# Mutating a minibinder against CheD

The target was the probable chemoreceptor glutamine deamidase CheD from Caldinitratiruptor microaerophilus.

Target sequence: MASGLRTVEVRMGQFRASRDAEVALETSSLGSCVAVALYDPEARVAGLCHILLDRESRFPGGVPERCADFAIPAALAEMVTLGASPERVVAHLAGGGNMFRGVTDPVYDVGSWNVAAAKEVLEALGIPVVTEDVGGSSPRRLRIEVATGHTSVHFPAGRGGA

Starting binder sequence: MLEELPVLEFDGKEYRVTIEIRRNDGTPVTLTPDNIRVILASIYLALDQEGEDAAEMLEEAVLEILGLDREDVEIKVTIERLN

Predicted starting complex, target first:
Amino acid sequence: MASGLRTVEVRMGQFRASRDAEVALETSSLGSCVAVALYDPEARVAGLCHILLDRESRFPGGVPERCADFAIPAALAEMVTLGASPERVVAHLAGGGNMFRGVTDPVYDVGSWNVAAAKEVLEALGIPVVTEDVGGSSPRRLRIEVATGHTSVHFPAGRGGA
Amino acid sequence: MLEELPVLEFDGKEYRVTIEIRRNDGTPVTLTPDNIRVILASIYLALDQEGEDAAEMLEEAVLEILGLDREDVEIKVTIERLN
């Protein structure tokens, strides 16, 4: 276990918040999904969302946690219960790729729509995006260490050997 | 229709996904850009599952997204790994 950190995985359609200095939050593989990591560097509270779609209202009977417009505010609210101040929170984005090979029709670029949706929600909440590693066609994972706010992007294909 | 989807890469593997759907009464199935986008996103969710149920899960998702009852349609989802 690197530096005593315990990894808490955030799978597709989930979000987590933590103030546990021994935790790192990490997504499962991001294809067209967007990871939004939220951090309050003073309170040392982290949130991580694994977003599949842009808006809750597009899902009949849906799972709102999958959507940017629900998950990001919900994660922020949970961070506030853990001692975060919304005014200090910054965001890191990763993912939003296009996994359909050899196409240019924008209907297949679900990832770009998810990135735009996440940015729209963050702007409405007043949360600046300070890093992004988005687009392209390579799956990746986003990790954030709760104690430090350090974020990193990994490729899931290197799991056992990475 | 979604019958001619491009080859999809997921987790280092290639897939051909086909989605065939028709109403039993012959009226057309109308797809909006939003519905298409949600259906395409649901393919990733289905492929992310570790079980053998991905095609059935995607059928159920498509019906829910389009607001269709299974008794009113013919639907067939095929997920073929191409290696």

All structures and binding outcomes described here were predicted by a model, not measured.

## I43S

Binder Ile43, in the first helix, had no consistent contact with the target. Mutating it to serine gave a predicted loss in affinity relative to the starting design, and the mutation was dropped. The binder could no longer be placed reliably on CheD. Isoleucine may have supported the binder's own fold in a way that a small polar residue could not.

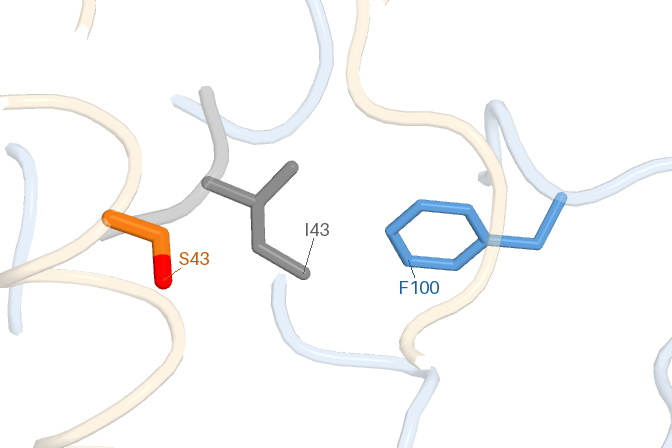
I43S near target Phe100, with the old side chain in gray, the new one in orange and the target in blue. Each close-up shows one of several predicted models, with close polar atoms joined by dashes; the text follows the consensus of the predictions, so the two can differ.

## E4Y/D48Q

Binder Glu4, in the first strand, had no regular target partner, while Asp48, in the first helix, formed a salt bridge with target Arg11 and touched Met12. Predicted affinity was lower with E4Y/D48Q, so the starting design stayed. The variant had no dependable binding orientation. Removing the charge opposite Arg11 was a plausible cause, but neither mutation was tested alone.

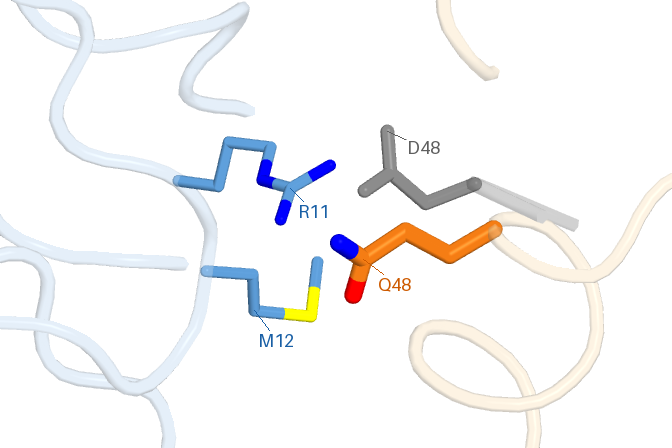
D48Q with target Arg11 and Met12.

## P33S

Binder Pro33, early in the first helix, only grazed target Trp113. Serine left predicted affinity about the same and was not kept. It made no lasting target contact, suggesting that this position contributed little. Elsewhere, binder Tyr44 gained a hydrogen bond to target Ser32, and binder Arg37 lost its salt bridge to target Asp54.

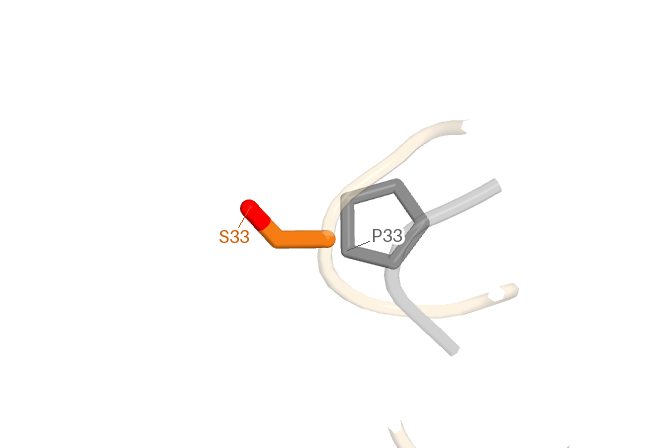
P33S, with no target residue near enough to be drawn.

## E64D

In the binder's second helix, Glu64 rested against target Pro60. Shortening it to aspartate made no appreciable difference to predicted binding, and glutamate stayed. Asp64 just brushed Pro60, and the bridge from binder Arg37 to target Asp54 disappeared again. Neither interaction seemed essential.

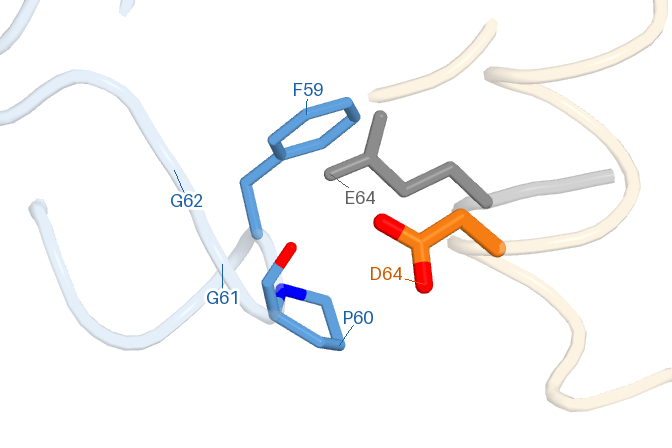
E64D beside target Phe59, Pro60, Gly61 and Gly62.

## V38L/R81E

Binder Val38, in the first helix, lay against target Arg58 and Phe59, whereas Arg81, in the fourth strand, had no steady partner on CheD. V38L/R81E was predicted to be roughly neutral and was set aside. Leu38 kept only the Arg58 contact, and Glu81 stayed uninvolved. Binder Arg37 no longer sat near the like charge of target Arg58, so small gains and losses may have cancelled.

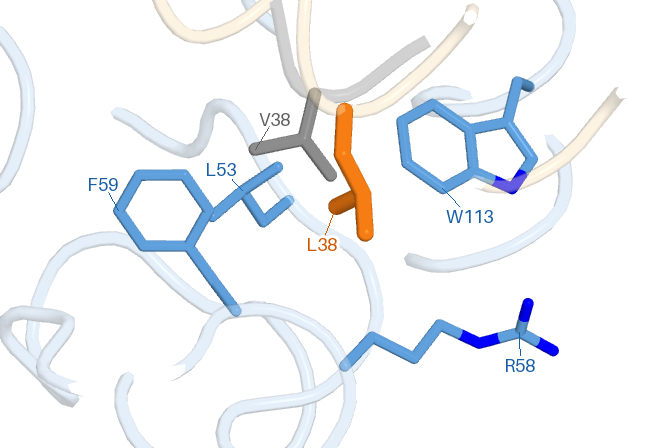
V38L among target Leu53, Arg58, Phe59 and Trp113.

## D11E/L40A

The binder's loop residue Asp11 did not consistently touch CheD, but Leu40, in the first helix, met target Phe100, Tyr108 and Val110. With D11E/L40A, predicted affinity was essentially unchanged, and neither mutation was retained. Glu11 found no partner, Ala40 reached only Phe100, and binder Ala41 lost contact with target Leu53. The contacts did not explain why this thinner packing was tolerated.

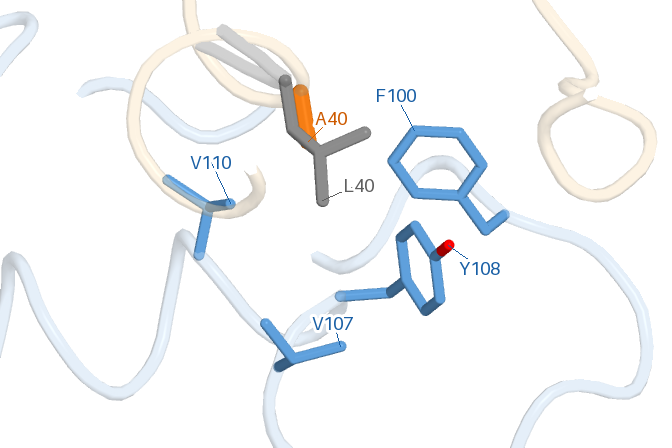
L40A with target Phe100, Val107, Tyr108 and Val110.

## L8H/R37V

Binder Leu8, in the second strand, touched target Phe100. Binder Arg37, in the first helix, paired with target Asp54, lay near Arg58 and leaned on Val110 and Trp113. L8H/R37V was predicted to destabilize the complex, leaving the starting design as the best design so far. No reliable bound arrangement emerged. Polar histidine may have suited Phe100 poorly, or valine may have lacked arginine's reach and charge; the two effects could not be separated.

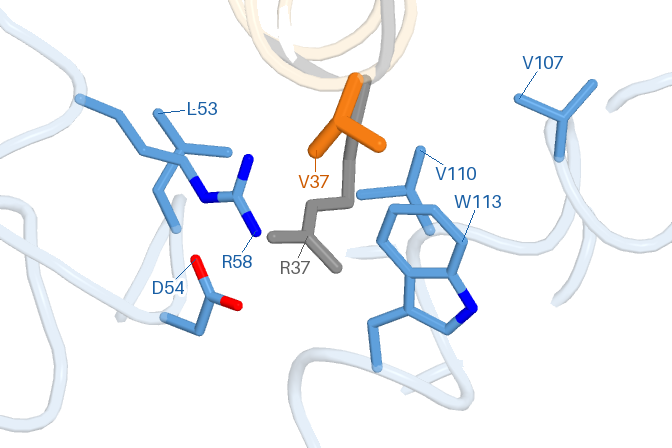
R37V with target residues including Asp54, Arg58, Val110 and Trp113.

## L45W

Binder Leu45, in the first helix, sat against target Met12, Leu52 and Arg66. Tryptophan brought a predicted gain in affinity, making this variant the best design so far. Trp45 preserved those contacts and also reached target Phe59 and Val63. Its broad indole ring probably filled a largely hydrophobic site that leucine had only partly occupied.

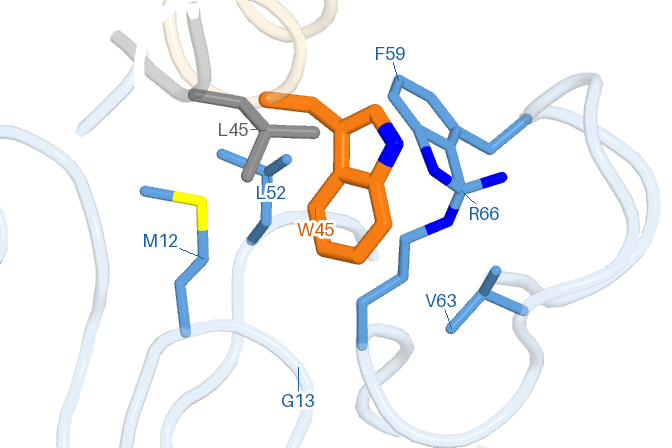
L45W amid target Met12, Gly13, Leu52, Phe59, Val63 and Arg66.

## W45Q

The binder's new Trp45, spanning target Met12, Leu52, Phe59, Val63 and Arg66, was changed to glutamine. Predicted affinity was far lower, and tryptophan stayed. Gln45 formed a hydrogen bond to Arg66 but touched only that residue and Leu52. The polar bond apparently could not repay the loss of buried nonpolar surface.

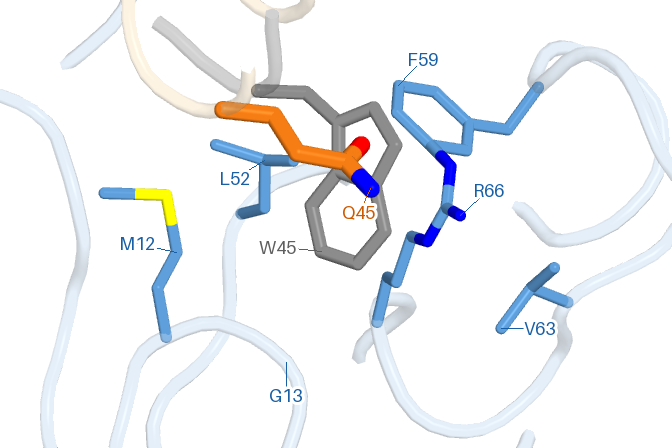
W45Q with target Met12, Gly13, Leu52, Phe59, Val63 and Arg66.

## R37Q/W45A

In the best design so far, binder Arg37 touched target Trp113, and binder Trp45 occupied the site around target Met12 and Leu52. R37Q/W45A produced a predicted loss and was discarded. Gln37 kept the Trp113 contact and hydrogen-bonded to target Arg58, while Ala45 reached only Met12. Emptying the tryptophan site was the likelier cause, although R37Q could also have mattered.

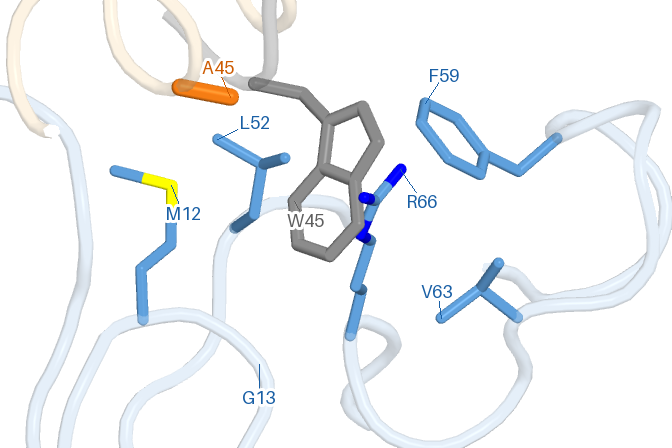
W45A facing target Met12, Gly13, Leu52, Phe59, Val63 and Arg66.

## V7N/L40V

Binder Val7, in a loop, lay against target Arg101 and shared a backbone hydrogen bond with it; binder Leu40 still met target Phe100, Tyr108 and Val110. V7N/L40V roughly matched the L45W design in predicted affinity and was not adopted. Asn7 only skimmed target Met99, Phe100 and Arg101, and Val40 lost Tyr108. Binder Tyr44 also lost its contacts with target Ser32, Met99 and Phe100. New contacts from binder Ile36, Arg37 and Ala41 to target Tyr108, Val110 and Phe59, respectively, may have compensated.

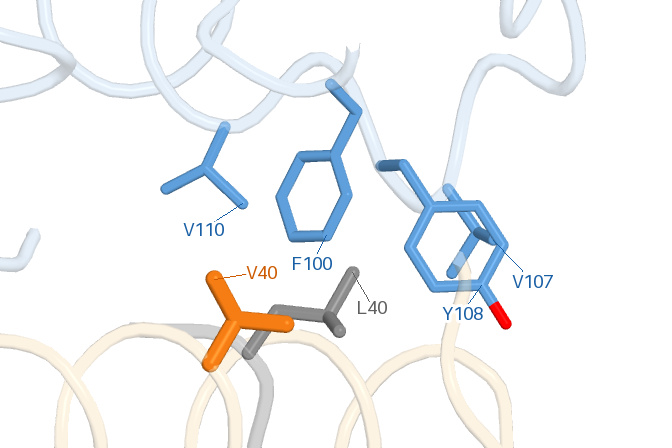
L40V beside target Phe100, Val107, Tyr108 and Val110.

## I36M/E64Q

Binder Ile36, in the first helix, contacted target Val107, and binder Glu64 contacted target Pro60. Together, I36M/E64Q were predicted to stabilize the complex, and both joined L45W in the best design so far. Met36 and Gln64 kept the same partners, so the contacts offered no clear explanation. Flexible methionine might have fitted Val107 better, or a neutral amide might have suited Pro60, but neither could be credited individually.

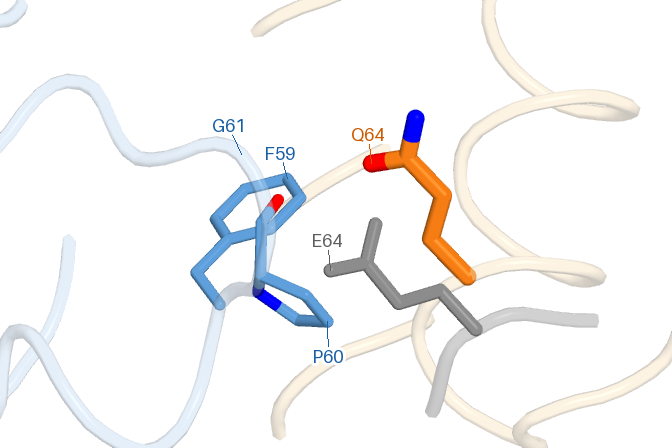
E64Q next to target Phe59, Pro60 and Gly61.

## Y44F

Binder Tyr44, in the first helix, nestled against target Met99 and Phe100. Predicted affinity was higher with phenylalanine, and the mutation was carried forward. Phe44 retained both neighbors, while binder Glu9 gained a salt bridge to target Arg159. Removing the hydroxyl probably made the ring a better match for this nonpolar patch, though the new bridge may also have helped.

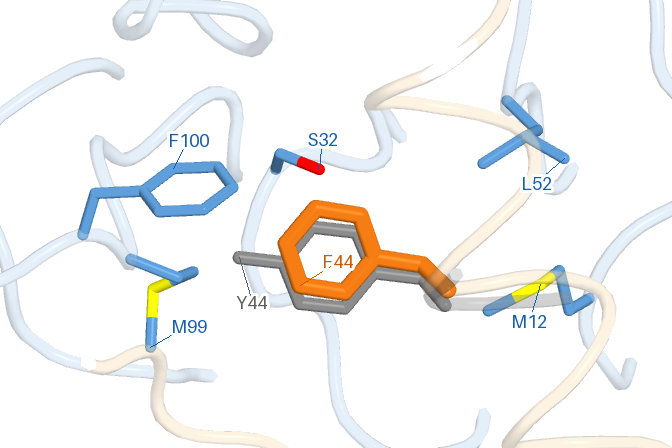
Y44F with target Met12, Ser32, Leu52, Met99 and Phe100.

## A41V

Binder Ala41, in the first helix, touched target Leu52 and Leu53. Valine gave neither a clear predicted gain nor a loss against the best design so far, so alanine remained. Val41 kept Leu52 but exchanged Leu53 for target Val110 and Trp113, apparently an even trade.

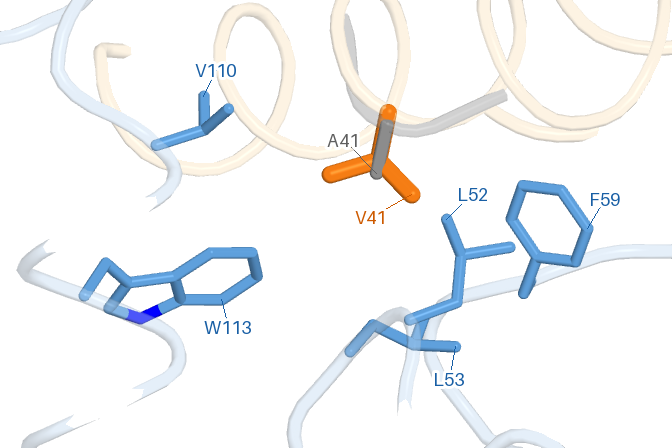
A41V among target Leu52, Leu53, Phe59, Val110 and Trp113.

## A41I/W45F

Binder Ala41 adjoined target Leu52 and Leu53, and one helical turn away, Trp45 now touched target Met12, Leu52, Val63 and Arg66. A41I/W45F lowered predicted affinity and was not kept. Ile41 added target Val110, but Phe45 fell short of Val63. Binder Asp48 gained a backbone hydrogen bond with target Arg11, while binder Glu9 lost its bridge to target Arg159. The smaller ring may have filled its site less well, or isoleucine may have crowded the interface.

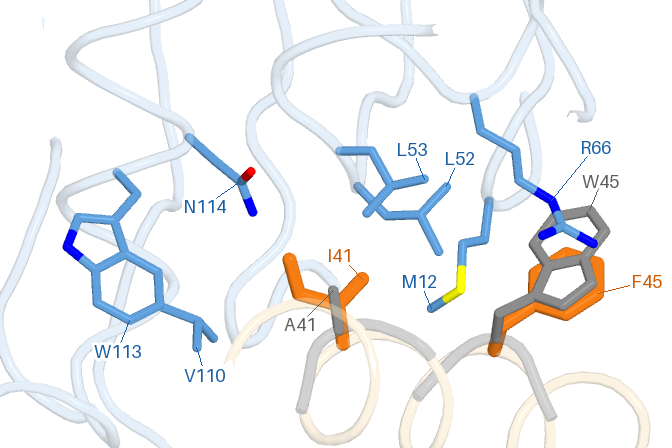
A41I/W45F with target residues including Met12, Leu52, Leu53, Arg66 and Val110.

## The final design

The best design overall carried I36M/Y44F/L45W/E64Q, and its predicted affinity was far higher than that of the starting design.

Final binder sequence: MLEELPVLEFDGKEYRVTIEIRRNDGTPVTLTPDNMRVILASIFWALDQEGEDAAEMLEEAVLQILGLDREDVEIKVTIERLN

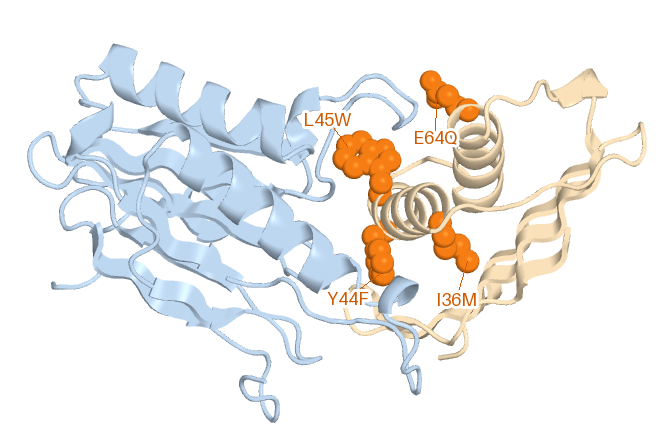
The final complex, with the target in pale blue, the binder in pale orange and the side chains of I36M/Y44F/L45W/E64Q as orange spheres.

## What CheD wanted from a binder

The predictions favored a hydrophobic face on the binder's first helix. The clearest preferences were tryptophan at position 45, against target Met12, Leu52, Val63 and Arg66, and phenylalanine over tyrosine at 44, against target Met99 and Phe100. Binder Met36 and Gln64 were favored as a pair, although Gln64 was not among the final contacts. Position 40 tolerated smaller nonpolar residues in double mutants, and position 41 accepted alanine or valine.

Around this face, the confidently modelled final interface placed binder Pro6 and Leu8 against target Phe100, with backbone hydrogen bonds from binder Val7 and Glu9 to target Arg101 and Met99. Acidic binder residues met target arginines: Glu9 paired with Arg101 and Arg159, Glu14 with Arg101, and Asp34 with Arg58. Their individual value was untested.

The predictions argued most strongly against glutamine at binder position 45, and also against serine at 43, even though Ile43 had no steady target contact. More tentatively, because they came in pairs, they disfavored E4Y/D48Q, L8H/R37V and the double mutants that shrank Trp45 to alanine or phenylalanine.